# A nanobody against an *Austropuccinia psidii* RNase H-like domain protein

The target is the reverse transcriptase RNase H-like domain-containing protein of *Austropuccinia psidii* MF-1.

Target sequence: MPDFKLPFKLYIDSTGDGVGAALHQVQIINDKPVEGPICFISRQIKPTEARYGASQMECLCLVWDLEELNYLLEGCAFEVITDCTTVESLLNMKTPNRHILRWQIAIQEYRGNMSIVHKNGNIHKKCRWNEHIDITK

Starting nanobody, numbered sequentially along the chain: QVQLQESGGGLVQAGGSLRLSCAASGSTFSIRDMGWYRQAPGKLRELVAAIDSNGYTKYADSVKGRFTISRDNAKNTVYLQMNSLKAEDTAVYYCNALRRENGVPDFYWGQGTQVTVSS

A model of the two together, with the target as the first chain:
Amino acid sequence: MPDFKLPFKLYIDSTGDGVGAALHQVQIINDKPVEGPICFISRQIKPTEARYGASQMECLCLVWDLEELNYLLEGCAFEVITDCTTVESLLNMKTPNRHILRWQIAIQEYRGNMSIVHKNGNIHKKCRWNEHIDITK
Amino acid sequence: QVQLQESGGGLVQAGGSLRLSCAASGSTFSIRDMGWYRQAPGKLRELVAAIDSNGYTKYADSVKGRFTISRDNAKNTVYLQMNSLKAEDTAVYYCNALRRENGVPDFYWGQGTQVTVSS
């Protein structure tokens, strides 16, 4: 059972064929922090989504995961753990196209309670630094 | 409410196979995602496999190619076919389900079934 007084961890993951997240929480058991799973969600991408690059797919993933888990996460602090270093840049882009703008709007209610944390270590393969982003299609 | 009941665990020799079942009962209409987790002594509970209502699957890297998740929506039952079992697969296996009703997600856990792989 989740403890809504404690923060959640949302591990987001996207691939060329699907998006999803693992929702975890660190709870104090016998005075020790213990991380455990709460649930897992996923879906196959739609045909119209197949054109997205890795950074765009991770943004789509985050937005979808938040929409699906809204009632669990609303009003709660949580970290989004991603292996994509550019997702935050897309969500903060000053001149977004229509698709990115829609995603930026969708996450606004979470900005006060959400932090985006990148995996330790090297830039992850899914969000390559030099990937060109094109969602005009 | 939803109740989850796992079955099919037991003792099996390395290289063998087992099939786990998890039957959901109660208010099962809106179950979207089902899956299997496992927990070995002293380790964190980890996702093994998940399947959504449309049949989309996801697997842990450690079980890809050996385990297959499948789902019978008419029976509200999820299965985990475990082949080529290794000692490392020894754990309690837990069923998990996510239900959505009126946009509100609920999640449920089974009590677990022990799988023991002997060498």
């Amino acid at each position: 059972m989740p403890d809504f007084k404690l923060p959640f961890k949302l591990y987001i993951d996207s691939t060329g064929d699907g998006v999803g997240a693992a929702l975890h929480q660190v709870q104090i058991i016998n005075d020790k922090p213990v991380e455990g799973p709460i649930c897992f969600i996923s879906r196959q991408i739609k045909p119209t989504e197949a054109r997205y690059g890795a950074s765009q797919m991770e943004c789509l993933c985050l937005v979808w995961d938040l929409e699906e888990l809204n009632y669990l996460l609303e009003g709660c602090a949580f970290e989004v753990i991603t292996d994509c270093t550019t997702v935050e840049s897309l969500l903060n882009m000053k001149t977004p196209n229509r698709h990115i703008l829609r995603w930026q709007i969708a996450i606004q209610e979470y900005r006060g309670n959400m932090s985006i944390v990148h995996k330790n270590g090297n830039i992850h393969k899914k969000c390559r630094w030099n990937e060109h982003i094109d969602i005009t299609k | 409410q939803v109740q989850l009941q796992e079955s099919g665990g037991g003792l099996v020799q390395a290289g063998g196979s087992l099939r786990l079942s998890c039957a959901a009962s109660g208010s099962t209409f809106s179950i979207r995602d089902m899956g299997w987790y496992r927990q070995a002594p002293g380790k964190l509970r980890e996702l093994v496999a998940a399947i959504d209502s449309n049949g989309y699957t996801k697997y842990a890297d450690s079980v890809k190619g050996r385990f297959t998740i499948s789902r019978d929506n008419a029976k509200n039952t999820v299965y985990l076919q475990m082949n080529s079992l290794k000692a490392e697969d020894t754990a309690v296996y837990y069923c998990n389900a996510l239900r959505r009703e009126n946009g509100v997600p609920d999640f449920y856990w089974g009590q677990g079934t022990q799988v023991t792989v002997s060498s």

Every structure and binding effect here comes from computation rather than measurement.

## Where CDR1 and CDR2 meet the target

Problem 1. Is it true that the binder replacements D33N and D52S would leave binding unaffected?

Solution. No, predicted binding drops. Binder D33 in CDR1 grazes target F40, I41 and S42, while D52 in CDR2 grazes target S42 and R43. With both negative charges removed, the binder cannot be placed reliably. Such light contacts hardly explain the loss. The starting design remains the reference, the best design so far, on which each round builds.

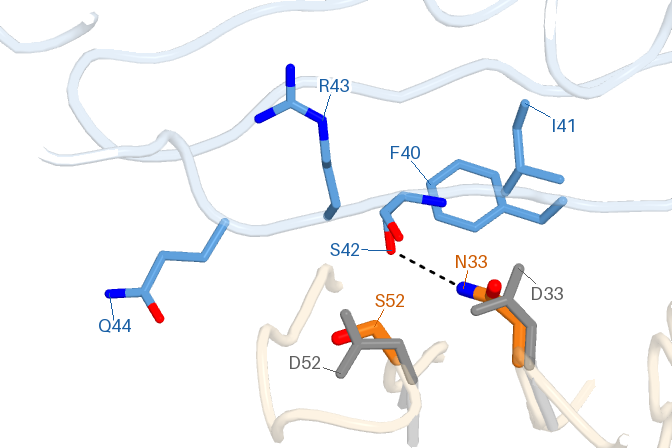
D33N and D52S near target F40 to Q44, with old side chains gray, new ones orange and target residues blue. Each close-up shows one of several predicted models, with close polar atoms joined by dashes; only those that persist from model to model count as bonds in the text.

## Position 56 and the CDR3 loop

Problem 2. True or false: Y56W with F107A would boost the binder's affinity.

Solution. False; predicted affinity falls sharply. Binder Y56 in CDR2 hydrogen-bonds to target D17 and lies against D17, S42, R43 and Q44. Binder F107 in CDR3 nestles among target P2, I38 and L72. Tryptophan lacks the hydroxyl and alanine gives up a hydrophobic ring, so either could be why no dependable binding arrangement emerges.

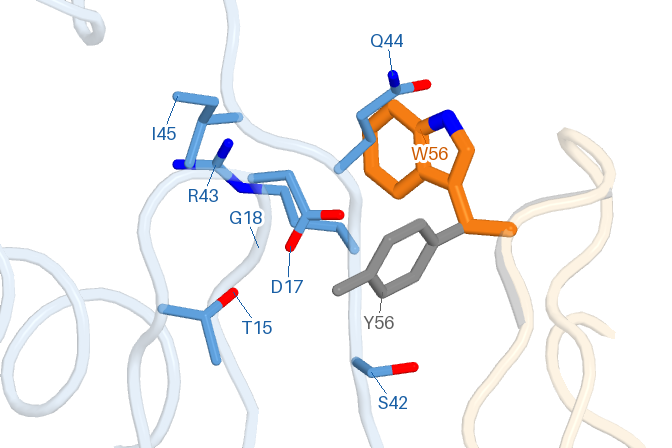
Y56W, overlaid on the reference complex, near target D17, G18 and S42 to I45.

Problem 3. Is binding lower or higher after Y56E and V104G?

Solution. Much lower, by prediction. Glutamate would bring a negative charge toward target D17, and glycine removes the CDR3 side chain that leans on target Y71. Repulsion and lost packing are both plausible, but the variant's placement is too uncertain to tell.

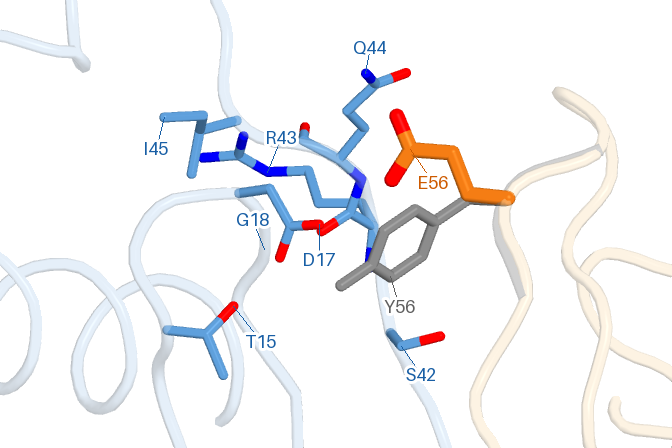
Y56E, overlaid on the reference complex, near target D17, R43 and Q44.

Problem 4. True or false: Y56M makes the nanobody a weaker binder.

Solution. True, it is predicted to be far weaker, with no settled position on the target. This round isolates binder position 56. Methionine is hydrophobic but offers neither a flat ring nor a hydroxyl, which suggests that the surface between target D17 and Q44 needs more than a greasy side chain.

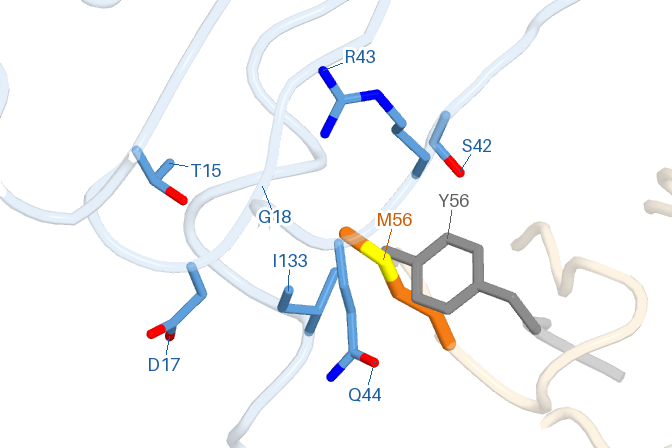
Y56M beside target T15, D17, G18 and S42 to Q44.

Problem 5. Before Y56F and R100Q go on the order sheet, do they hurt binding?

Solution. Yes, computed binding suffers badly. Phenylalanine keeps the ring but cannot hydrogen-bond to target D17. Binder R100 in CDR3 rests against target E68, forming a salt bridge and a hydrogen bond to its backbone, and neutral glutamine cannot keep that charge pairing. The variant yields no trustworthy complex, and the blame cannot be divided.

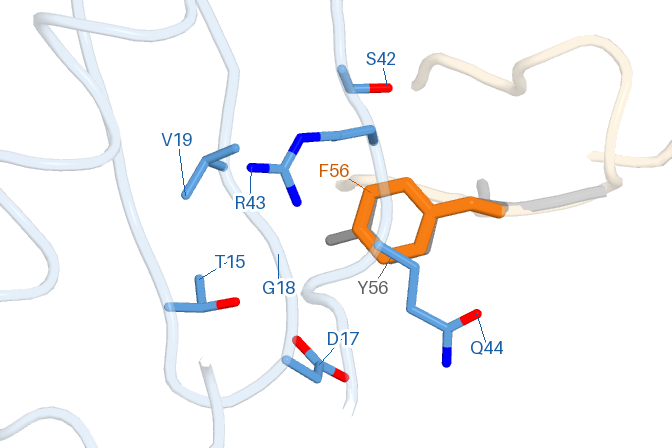
Y56F beside target D17 to V19 and S42 to Q44.

Problem 6. Is it true that A50V with R100Y would leave binding unchanged?

Solution. No, modelled binding drops steeply. The small binder A50 in CDR2 sits against target F40, where a branched valine may be crowded. Tyrosine at binder position 100 removes the positive charge facing target E68. Both explanations are inferences, since the new contacts cannot be established.

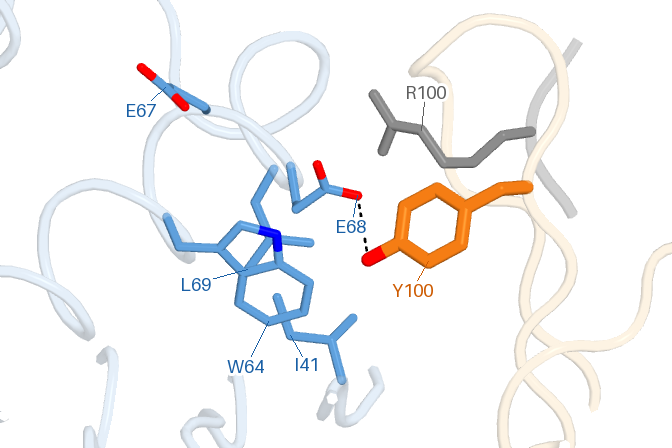
R100Y near target I41, W64, E67, E68 and L69.

Problem 7. True or false: L98F with R100Q would raise affinity.

Solution. False; expected affinity goes far down, and no clear docking remains. Binder L98 in CDR3 only brushes target I41, and phenylalanine adds bulk there. Glutamine again forfeits the salt bridge to target E68. Every variant lacking R100 has fared badly, though each carries another replacement too.

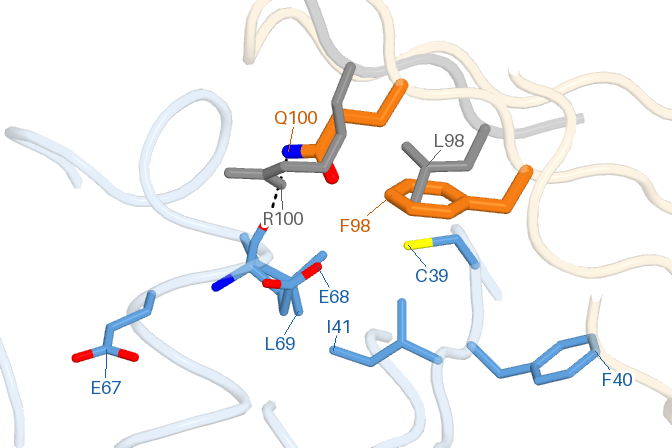
L98F and R100Q near target C39 to I41 and E67 to L69.

Problem 8. Does binding end up lower or higher with Y56F and G103E?

Solution. Far lower, in the prediction. The hydroxyl that bonds to target D17 is gone again. Binder G103 in CDR3 just skims target Y71, and glutamate there could restrict the loop or add unwelcome charge near an acidic helix. Without a reliable structure, the cause stays open.

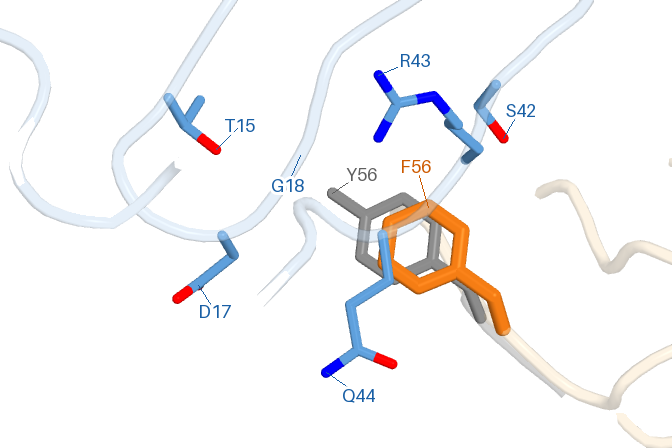
Y56F among target T15, D17, G18, S42, R43 and Q44.

## CDR1, CDR2 and the target's strands

Problem 9. True or false: R32H with D33L weakens the binder.

Solution. True, it is computed to be much weaker and has no well-defined fit. Binder R32 in CDR1 forms a salt bridge with target E68, which a shorter, mostly neutral histidine is unlikely to maintain. Leucine meanwhile puts a nonpolar group near target S42. Either change could contribute.

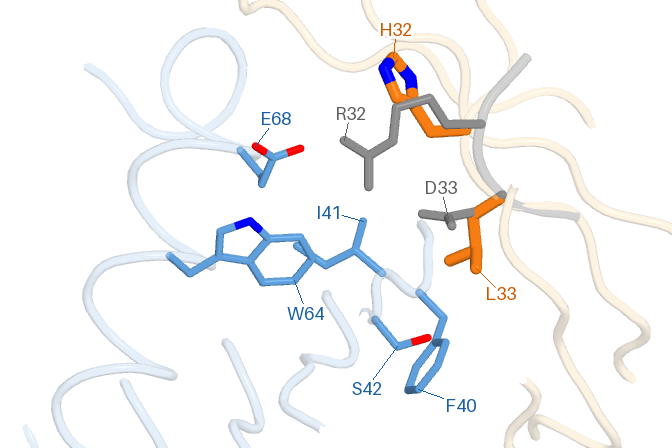
R32H and D33L, overlaid on the reference complex, near target F40 to S42, W64 and E68.

Problem 10. Suppose we are about to order D33K: does it hurt binding?

Solution. Yes, predicted binding suffers greatly. The binder's aspartate makes only glancing contact with target F40, I41 and S42, so lost contacts explain little. Perhaps the long, positive lysine cannot be accommodated beside this strand, although the variant is too poorly placed to show it.

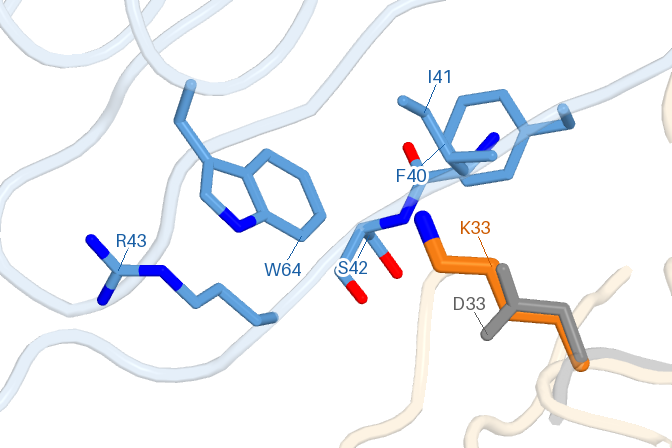
D33K, overlaid on the reference complex, near target F40 to R43 and W64.

Problem 11. Is it true that D33N with K58R would make no difference to binding?

Solution. No, predicted binding rises, and both replacements enter the reference. Binder N33 grazes target F40, I41 and S42 just as aspartate does. In CDR2, R58 keeps lysine's salt bridge to target D13 and its contact with target F40. These unchanged contacts do not explain the gain. Arginine's flat, charged end may suit an acid beside an aromatic ring, or a neutral residue 33 may help, but neither is tested alone.

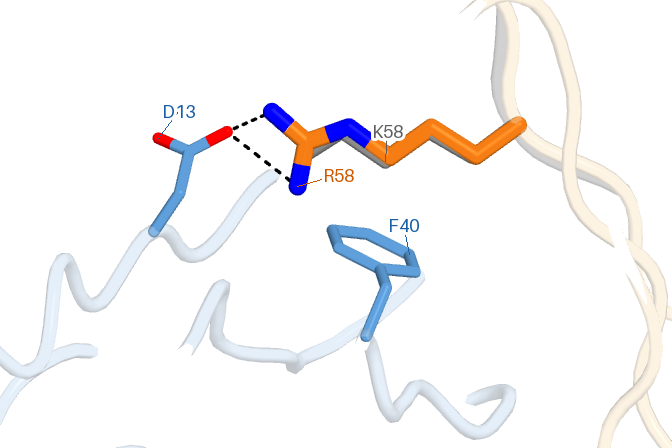
K58R beside target D13 and F40.

Problem 12. True or false: D52R with Y56F would improve affinity over the new reference.

Solution. False; modelled affinity plunges, leaving no convincing complex. Arginine at binder position 52 would set a large positive group near target R43. Binder Y56, which in this reference also touches target G18, loses its means of hydrogen-bonding to target D17. Both could be costly.

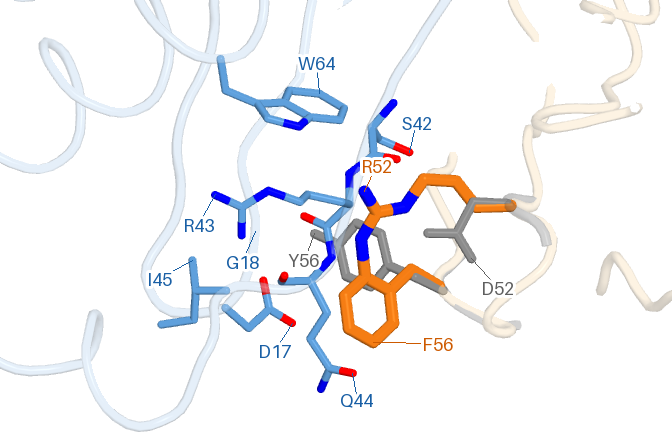
D52R and Y56F, overlaid on the reference complex, near target D17, G18 and S42 to I45.

Problem 13. Is binding lower or higher after D52S alone?

Solution. Lower, as computed. Serine keeps a faint contact with target S42 but no longer reaches target R43. Elsewhere, binder R100 gains a hydrogen bond to the backbone of target E67, which does not make up the difference. A loose attraction between binder D52 and target R43 would fit this result and the other losses involving serine or arginine here.

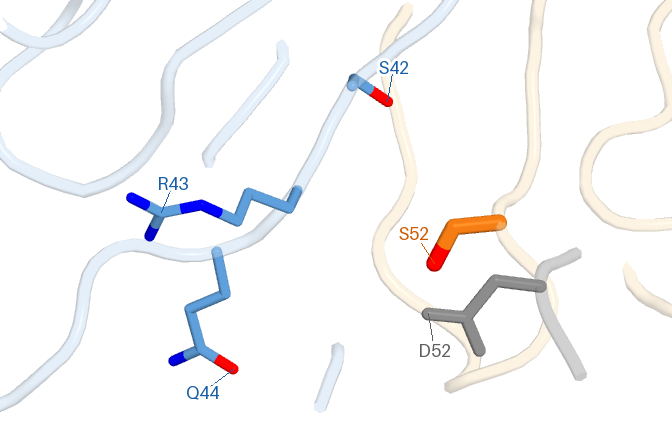
D52S beside target S42, R43 and Q44.

Problem 14. True or false: Y56F with R58K gives a weaker binder.

Solution. True, it is predicted to be weaker. Binder F56 still lies against target D17, G18, R43 and Q44, but the hydrogen bond to D17 and the contact with S42 disappear. Binder K58 retains the interactions with target D13 and F40. The contacts point toward the missing hydroxyl, though the return to lysine may also matter.

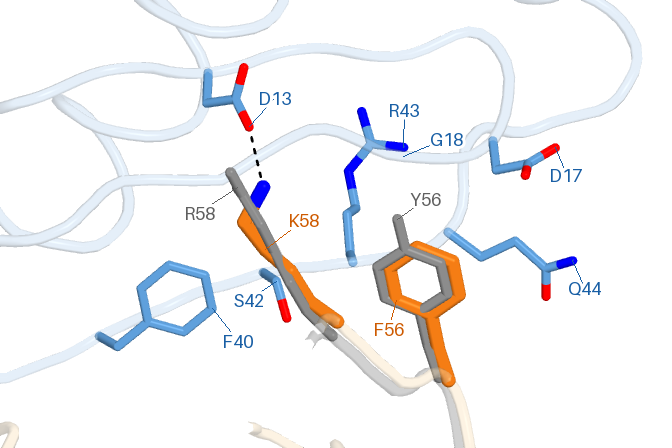
Y56F and R58K near target D13, D17, F40 and S42 to Q44.

Problem 15. Before we order N33V with A50L, does the pair harm binding?

Solution. Yes, expected binding suffers severely, and the binder's location becomes uncertain. Valine removes the polar amide beside target F40 to S42, while leucine needs much more room than alanine against target F40. Crowding would fit both enlargements of binder position 50, but neither is isolated.

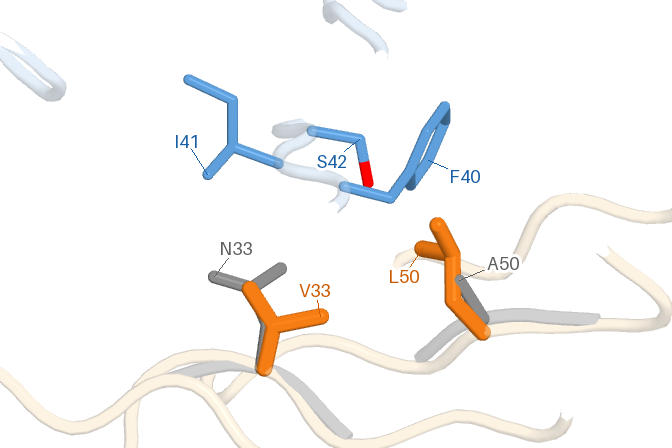
N33V and A50L, overlaid on the reference complex, near target F40, I41 and S42.

Problem 16. Is it true that binding would be unaffected by R32W and Y56N?

Solution. No, computed binding drops. The binder settles in a different arrangement, where neither new residue keeps a lasting contact with the target. Position 32 loses its salt bridge to target E68, and position 56 loses its hydrogen bond and packing around target D17. The original residues may therefore help to orient the binder.

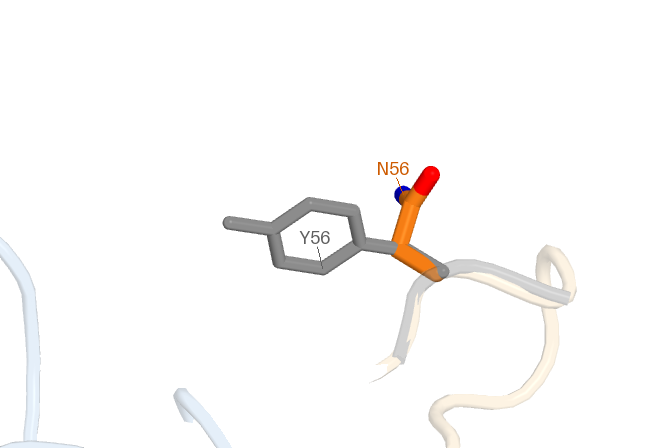
Y56N, with the old binder overlaid on the new arrangement and no target residue near enough to draw.

## CDR3 and the target's helix

Problem 17. True or false: L98Y would boost affinity for the target.

Solution. True, predicted affinity goes up greatly, and Y98 joins the reference. Where leucine only brushes target I41, tyrosine fits against target C39, I41, E68 and L69, spanning strand and helix. It also hydrogen-bonds to both the backbone and the side chain of target E68.

Further hydrogen bonds appear from binder N33 to target S42, from binder N96 to the backbone of target I38, and from binder R100 to the backbone of target E67. The ring probably fills an underused space while the hydroxyl anchors it. Phenylalanine in round 7 lacks that hydroxyl, but it comes with R100Q on an earlier reference, so the comparison is only suggestive.

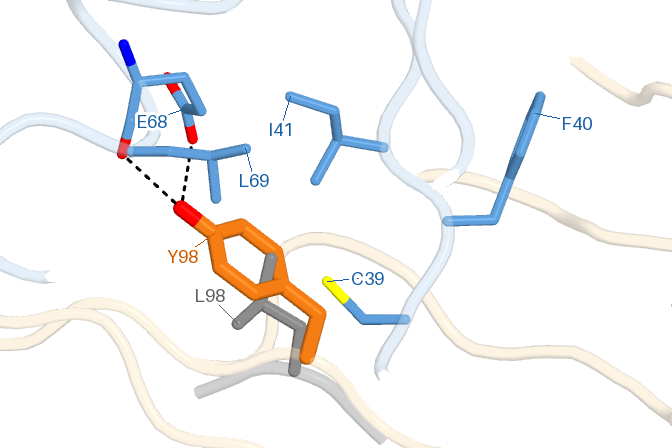
L98Y among target C39, F40, I41, E68 and L69.

Problem 18. Is binding lower or higher after S30G and P105I?

Solution. Higher, by prediction, and both replacements are kept. Binder position 30 in CDR1 has no consistent target contact before or after. In CDR3, P105 rests on target Y71 and L72, whereas I105 rests on target L69. Binder R100 also stops packing against target E68, and binder V104 against target Y71. These contacts do not readily explain the gain. Removing proline or adding glycine may let a loop settle more comfortably, but the credit cannot be assigned.

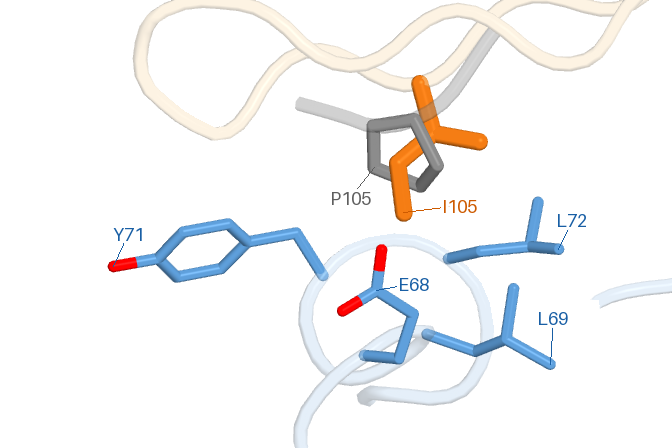
P105I near target E68, L69, Y71 and L72.

## The whole interface

The best design carries S30G, D33N, K58R, L98Y and P105I. It is predicted to bind far better than the start, and its interface is modelled with confidence.

Final sequence: QVQLQESGGGLVQAGGSLRLSCAASGSTFGIRNMGWYRQAPGKLRELVAAIDSNGYTRYADSVKGRFTISRDNAKNTVYLQMNSLKAEDTAVYYCNAYRRENGVIDFYWGQGTQVTVSS

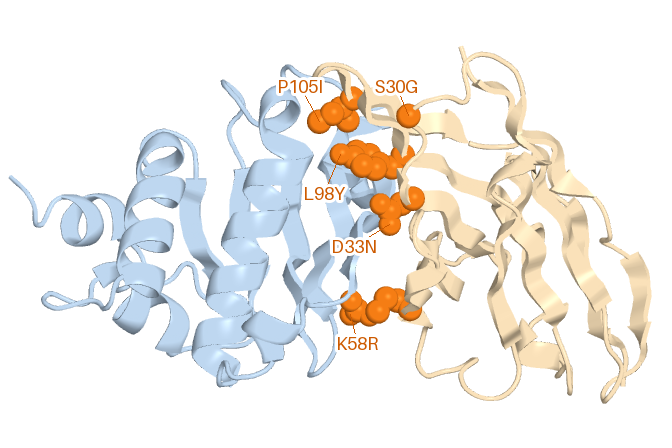
The final complex, with the target pale blue, the binder pale orange and side chains that differ from the start as orange spheres.

What does this target want? The predictions favor tyrosine at binder positions 56 and 98, where a ring can pack while a hydroxyl reaches an acid, target D17 and E68 respectively. They also favor arginines facing acidic patches: binder R32 pairs with target E68, and R58 with target D13. In the final design, binder R100 hydrogen-bonds to target N70 and the backbone of E67 and E68.

Hydrophobic packing surrounds these polar anchors. Binder F107 meets target P2, L23, I38, C39 and L72, and binder I105 meets target L69. Framework residues, never varied here, also take part: binder Y37, R45 and W109 cover target P37, while binder L47 joins A50 of CDR2 against target F40.

Along the target strand from F40 to R43, the predictions favor compact binder residues: asparagine at 33, alanine at 50 and aspartate at 52. The clearest things to avoid are methionine at 56, lysine at 33 and serine at 52, each tested alone. Paired replacements also argue, less directly, against other substitutes for Y56, enlarging A50, trimming F107, or giving up the arginines at 32 and 100.